Editing a minibinder against a bacterial thiamine-binding protein

The target was a bacterial thiamine-binding protein, and the site was an exposed strand edge with a helix alongside it. The binder, a 63-residue miniprotein, set its third strand against that edge and its own helix against the target's. Nothing was measured in a laboratory: the structures were predicted, and each effect was judged from a computed assessment of the interface.

Target sequence: MNHISKAYQYFLFDFCLIKERIPMLAHIQFIPVGTGEELKELIAKTVDIIEKTELDYQLTSMGTLVEGEWDEIMALVRKCHDTLFEQANRIVTSIVLDDRKDAKNRLKGKVLEVEYALGRSLKTAGLT

Starting binder: MEILAEYTSEDGTIQIKIIRTGNLIEIYFDVSKNAKGKAYFTESLKDEGVTKEQVESVIDIFR

Co-folded model of the target and the binder:
């Protein structure tokens, strides 16, 4: 265990307090193990939790896209885990974060870029 | 691909892997109910945009 760098990180933390906060796009998938029929109920519980955060999100067939800052996403994941463990004995979770600092509103922005390139609307979640 | 942290509890009930691939940060959990976490980390010394506090926040998801 190494805490010697704590002073260095404390100094950098003070410097970063004035930094503009930029949300990340996250794809989150929870896989409760051994819960066949209960899966739909468990997914509904996680979506309800996500919606209550008021973060922008989009449910997909392979997980949920959420736009938020690191601490917001991790607090959401913690709450989802706590709720899922009421009924599941094991959870496999993947989170993929796009942390590029130069883009905002990424939940829809990449789709819009492709639509502009094609000059037409495309089938997307929430448009059909 | 760079492994930023790997954590496995002594009883194997908690497994966490944090990876950076370009602009993507990938976090994988495999956790059992009633897991007991103890702090054994395999950390990369390369700190590329993910702070030690951010890594610790992922591990701290377990009580």
């Amino acid at each position: 265990m190494n805490h010697i760098s704590k002073a260095y990180q404390y100094f950098l933390f003070d410097f970063c307090l004035i930094k503009e906060r930029i949300p990340m796009l996250a794809h989150i998938q929870f896989i409760p193990v051994g819960t066949g029929e209960e899966l739909k109920e468990l997914i509904a519980k996680t979506v309800d939790i996500i919606e209550k955060t008021e973060l922008d999100y989009q449910l997909t067939s392979m997980g949920t896209l959420v736009e938020g800052e690191w601490d917001e996403i991790m607090a959401l994941v913690r709450k989802c885990h706590d709720t899922l463990f009421e009924q599941a004995n094991r959870i496999v979770t993947s989170i993929v974060l796009d942390d590029r600092k130069d883009a905002k509103n990424r939940l829809k922005g990449k789709v819009l870029e492709v639509e502009y390139a094609l000059g037409r609307s495309l089938k997307t979640a929430g448009l059909t | 691909m760079e492994i930023l942290a790997e954590y496995t509890s002594e009883d194997g009930t908690i497994q966490i892997k944090i990876i950076r691939t370009g602009n993507l940060i990938e976090i994988y959990f495999d956790v059992s109910k009633n897991a007991k976490g103890k702090a054994y980390f395999t950390e990369s010394l390369k700190d590329e945009g993910v702070t030690k506090e951010q890594v610790e926040s992922v591990i701290d998801i377990f009580r």

Edits were always made to the binder. Below, residues numbered 70 or higher are the target's, and lower ones are the binder's unless stated otherwise.

Round 1 tried K33R/S57L/V58W. Lys33 had hydrogen-bonded to the backbone of Phe85, Ser57 had bonded to Trp70, and Val58 had rested against Trp70 and Met74. The variant was a poorer predicted binder. Arg33 kept its hydrogen bonds, but both helix positions left their partners, and Trp58 met the target's Phe11 instead. The larger side chains probably did not fit between the helices.

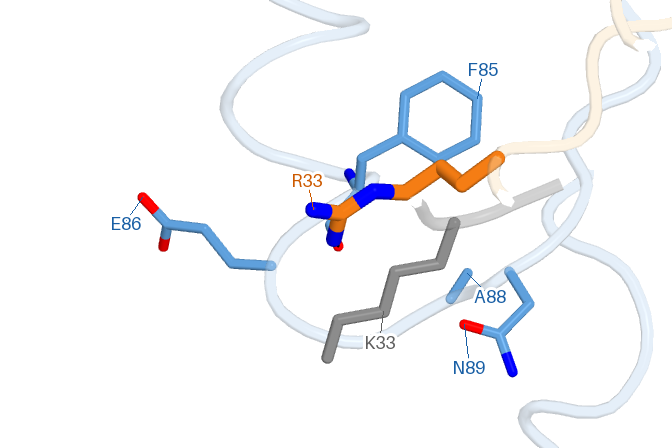
K33R near the target's Phe85 and Asn89, with the old side chain gray, the new one orange and target residues blue. Only one of the repeated predictions is pictured each time, with dashes for its possible hydrogen bonds; the description keeps to bonds found in a majority of the models.

Round 2 made R20A/V31T/V58F/R63E. Arg20 had formed a salt bridge with Asp99, Val31 had touched Phe85, Val58 had met Trp70 and Met74, and Arg63 had grazed Arg78. This was a far poorer predicted binder. The pose shifted, and of these contacts none survived, although Thr31 still paired with the backbone of Ile91. Losing both a charge pair and hydrophobic contacts plausibly explained the drop.

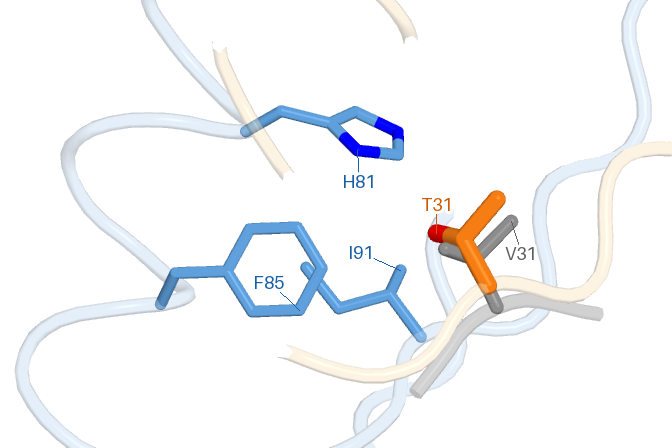
V31T beside the target's His81, Phe85 and Ile91.

Round 3 tested N23D/S32R/A39P/S44T. Asn23 had bonded to the backbone of Asp99 and touched Arg100, Ser32 had brushed Arg90, and the other two lacked steady partners. Predicted binding was about unchanged, so the starting design remained the running best. Asp23 stayed against Arg100 without the backbone bond, while Arg32 approached the like-charged Arg90. Favorable and unfavorable charges may have offset each other.

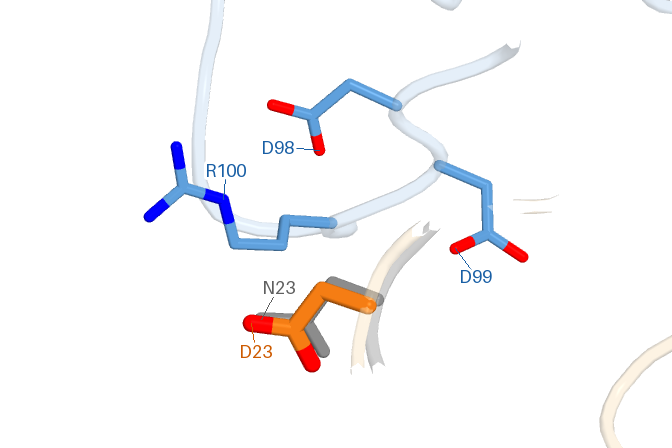
N23D near the target's Asp99 and Arg100.

In round 4 came R20F/I25L/F29W/K52R. Arg20 had paired with Asp99, Ile25 had met Trp70 and Leu97, and Phe29 had lain among His81, Thr93 and Ile95; Lys52 had no regular partner. The result was a far poorer predicted binder. It could not be placed reliably on the target, so crowding by Trp29 and loss of the salt bridge were only possible explanations.

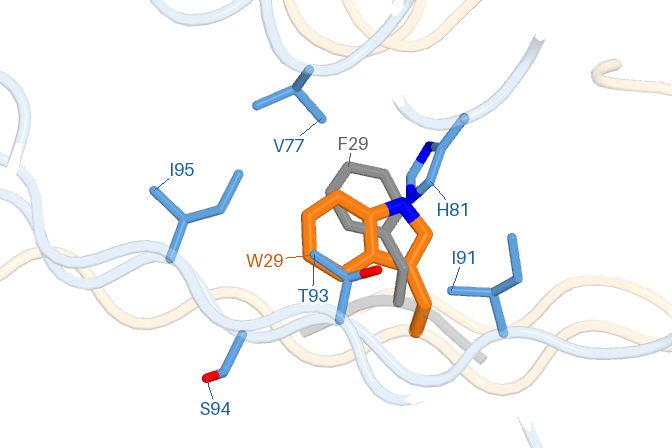
F29W, overlaid on the earlier pose, among the target's His81, Thr93 and Ile95.

Round 5 introduced K33E/S57Y/V58A/I61R, changing Lys33 beside Phe85 and the helix residues facing Trp70, Met74, Val77 and Arg78. A poorer predicted binder emerged. Glu33 lost the bond to Phe85, and Tyr57 lost the bond to Trp70. Ala58 kept its partners, but Arg61 left Met74 and Val77, a greasy patch probably ill suited to a charge.

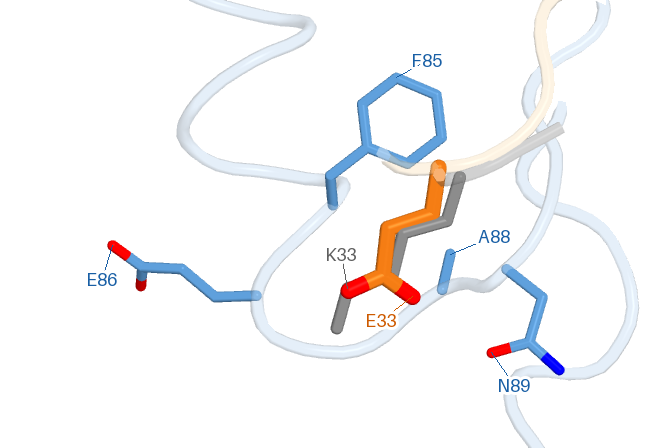
K33E beside the target's Phe85, Glu86 and Asn89.

Round 6 combined N23D/L24N/R63N. Asn23 had sat by Asp99 and Arg100, Leu24 against Val96 and Asp98, and Arg63 loosely by Arg78. This better predicted binder became the running best. Asp23 held both contacts, Asn24 touched only Val96, and Asn63 still grazed Arg78. Nothing new formed, but adding a negative charge near Arg100 and removing a positive one near Arg78 may have helped.

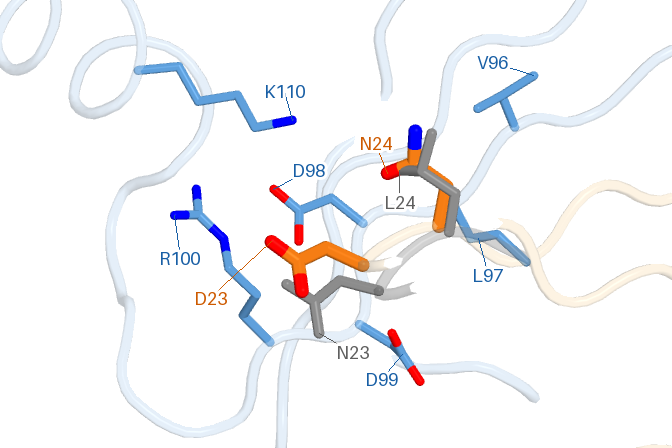
N23D/L24N near the target's Val96, Asp98, Asp99 and Arg100.

Round 7 added S32E/V50I/I61V/F62V. Ser32 had skimmed Arg90, Val50 had touched Trp70, Ile61 had met Met74 and Arg78, and Phe62 had leaned on His81. The variant was a better predicted binder, and all four edits were carried forward. Ile50 stayed on Trp70, Val61 touched Met74 and His81, Val62 lost contact, and Glu32 remained peripheral. Ser57 now reached Met74, suggesting that smaller side chains let the helix settle.

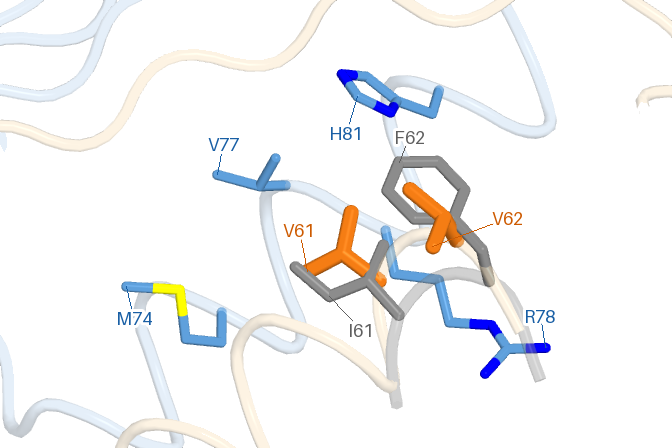
I61V/F62V facing the target's Met74, Val77, Arg78 and His81.

Round 8 applied N24Y/I25V/I27M/V58G. Asn24 had touched Val96, while Ile25, Ile27 and Val58 had all gathered around Trp70. It yielded a poorer predicted binder. Tyr24 gained Asp98 and Met27 held Trp70, but the pose moved, and positions 25, 54, 57 and 58 all lost that tryptophan. Trimming two hydrophobic side chains likely loosened the cluster.

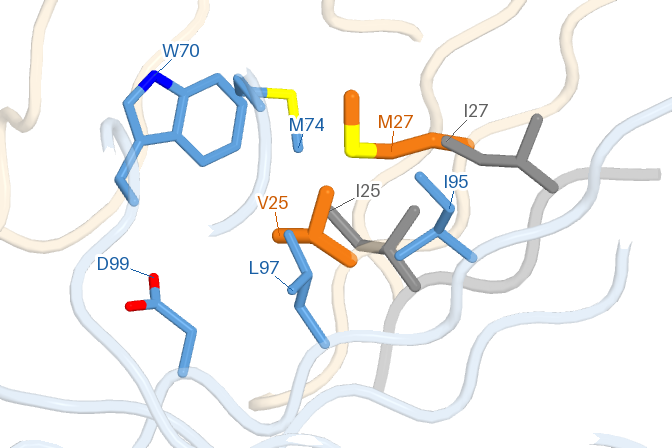
I27M/I25V near the target's Trp70, Met74, Ile95 and Leu97.

Round 9 tried E26Y/V31A/E32Q/D60L. Glu26 had touched Val96, Val31 had met Phe85, Glu32 had lain near Arg90, and the backbone of Asp60 had bonded to Arg78. This too was a poorer predicted binder. Tyr26 gained Ser94 and Gln32 touched Arg90, but Ala31 no longer reached Phe85 and Leu60 lost the bond. Those losses apparently outweighed the gains.

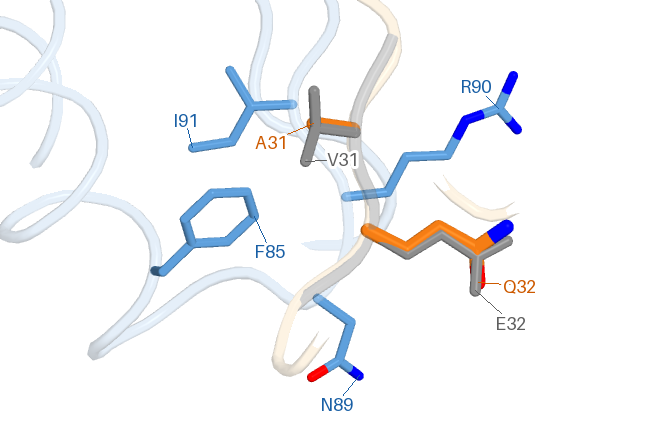
V31A/E32Q beside the target's Phe85, Arg90 and Ile91.

Round 10 placed aromatics with R20Y/I25F/Y28W/I50F. Arg20 had paired with Asp99, Tyr28 had covered Ser94, and both isoleucines had touched Trp70. The design came out a poorer predicted binder. Trp28 moved to Val92, the salt bridge vanished, and neither phenylalanine reached Trp70. Rings seemed poor substitutes for branched side chains there.

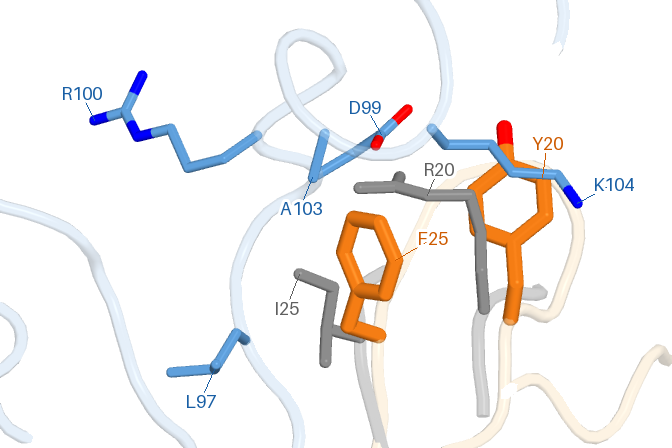
I25F/R20Y near the target's Leu97 and Asp99, with the earlier binder overlaid on the new pose.

Round 11 made R20E/E32Q/S57Q/V58L, changing the partner of Asp99, a loose neighbor of Arg90, and two residues touching Trp70 and Met74. A far poorer predicted binder resulted. Gln32 stayed peripheral, while positions 20, 57 and 58 lost steady contact. Glu20 would be expected to repel Asp99, and the longer helix side chains may have fitted badly.

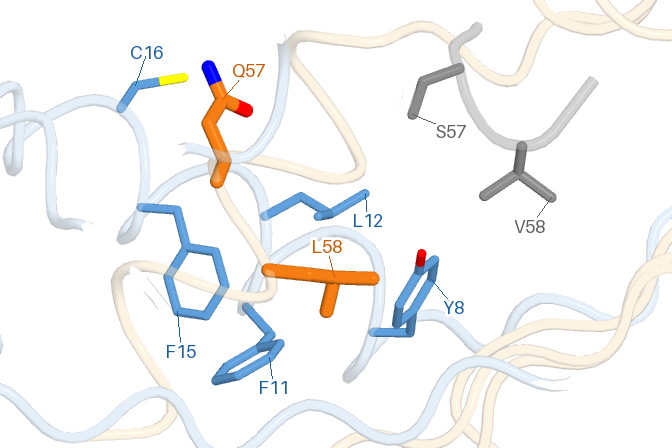
S57Q/V58L with the target's Tyr8, Phe11 and Phe15, the earlier binder overlaid on the new pose.

Round 12 tested K17L/Y28D/D60N. Lys17 had no steady partner, Tyr28 had touched Ser94, and Asp60 had bonded to Arg78. The variant was neither a better nor a poorer predicted binder, and was not kept. Leu17 stayed clear of the target, Asp28 only brushed Thr93 and Ser94, and Asn60 preserved the backbone bond. The tyrosine ring appeared dispensable.

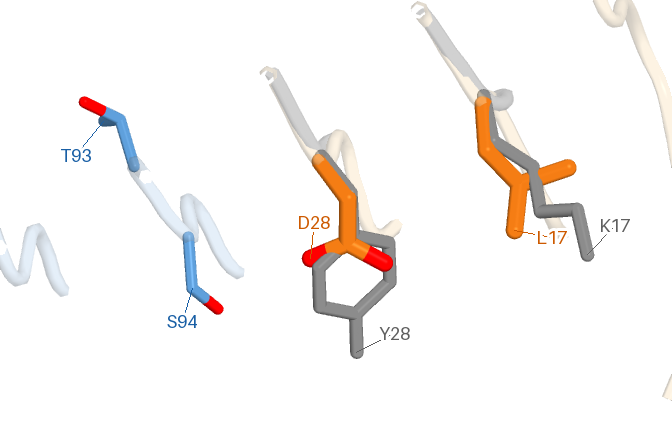
Y28D/K17L, with the target's Thr93 and Ser94.

Round 13 brought R20F/N24R/Q54Y. Arg20 had paired with Asp99, Asn24 had met Val96, and Gln54 had touched and bonded to Trp70. This made a far poorer predicted binder. Arg24 kept Val96, but the pose slid, and Phe20, Asp23 and Tyr54 lost their partners. The salt bridge may have been holding the neighboring loop in place.

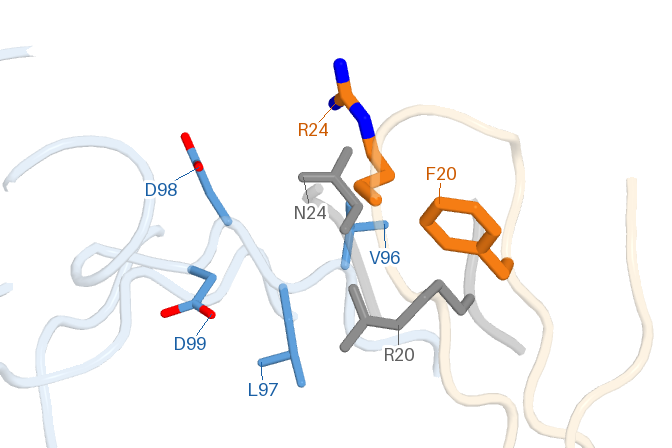
N24R/R20F near the target's Val96, Asp98 and Asp99.

Round 14 used R20M/D30E/E32L/Q54K. Arg20 and Asp30 had formed salt bridges with Asp99 and Arg90, Glu32 had grazed Arg90, and Gln54 had met Trp70. It was a far poorer predicted binder. Glu30 kept its bridge and Leu32 touched Arg90. Lys54 took over Asp99 from position 20, yet Asp23 lost its backbone bond, suggesting that it mattered where the positive charge came from.

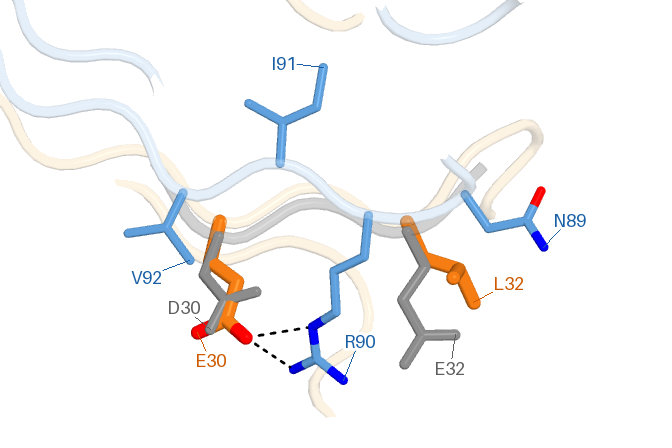
D30E/E32L near the target's Arg90 and Val92, with the earlier binder overlaid on the new pose.

Round 15 tried D23P/Y28I/V58F. Asp23 had engaged Asp99 and Arg100, Tyr28 had touched Ser94, and Val58 had met Trp70 and Met74. Again the outcome was a far poorer predicted binder. Pro23, which has no backbone hydrogen to donate, lost both partners, and Ile28 made only glancing contact. Phe58 kept its partners but may have displaced Ile25 from Trp70 and Ile27 from Met74.

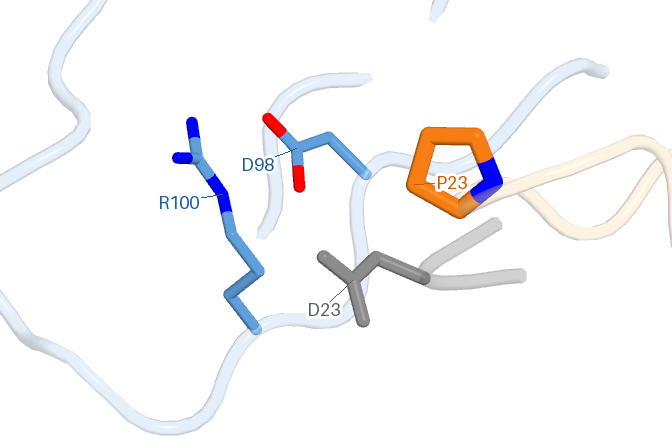
D23P near the target's Asp98 and Arg100.

Round 16 combined Y28D/E48K/D60N. Tyr28 had touched Ser94, Asp60 had bonded to Arg78, and Glu48 had no steady partner. The variant was a better predicted binder and became the running best. Asp28 and Asn60 behaved as in round 12, and Lys48 made no steady contact. The comparison pointed to E48K or the retained Lys17, though the contacts did not explain the gain.

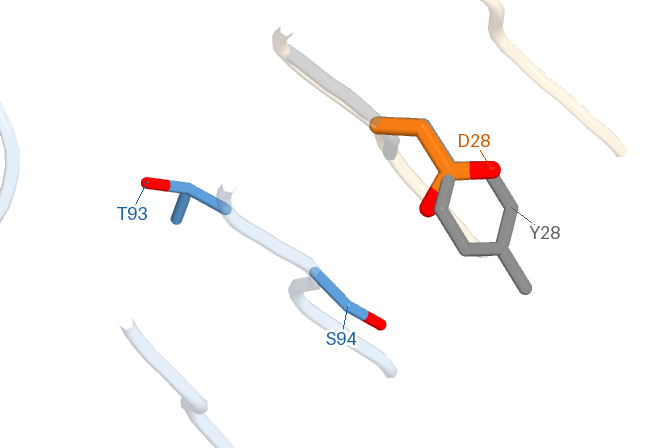
Y28D beside the target's Thr93 and Ser94.

That design, carrying the edits of rounds 6, 7 and 16, was the best overall. It was a far better predicted binder than the start, with a confidently modelled interface.

Final binder: MEILAEYTSEDGTIQIKIIRTGDNIEIDFDVEKNAKGKAYFTESLKDKGITKEQVESVINVVN

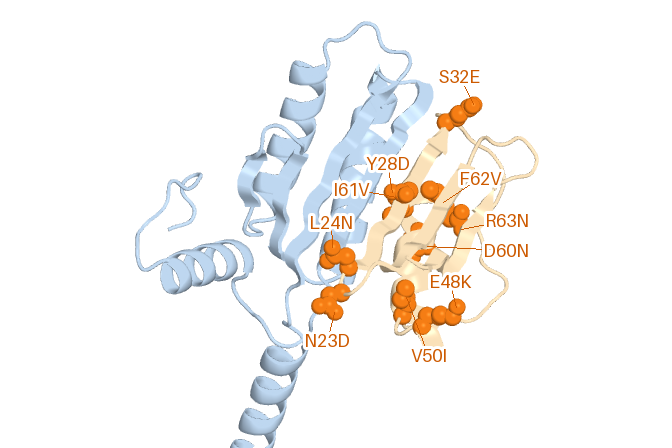
The final complex, with the target pale blue, the binder pale orange and side chains changed from the start as orange spheres.

The predictions favored a binder strand pairing its backbone with the target's from Asn89 to Asp99. Hydrophobic side chains carried the middle: Ile25, Ile27, Ile50 and Val58 around Trp70, Val61 against Met74, Phe29 by His81 and Ile95, and Val31 on Phe85. Polar contacts framed them: Arg20 with Asp99, Asp23 by Arg100, Asp30 with Arg90, Lys33 with the backbone of Phe85, and Gln54 and a small Ser57 with Trp70. Position 28 did not need a ring.

Every variant that replaced Arg20 or Val58 was a poorer predicted binder, although edits always came in groups and no single one could be blamed. The predictions thus favored keeping both, and avoiding proline at 23, a smaller or polar residue at 31, and bulky or charged side chains where the binder's helix met Trp70 and Met74.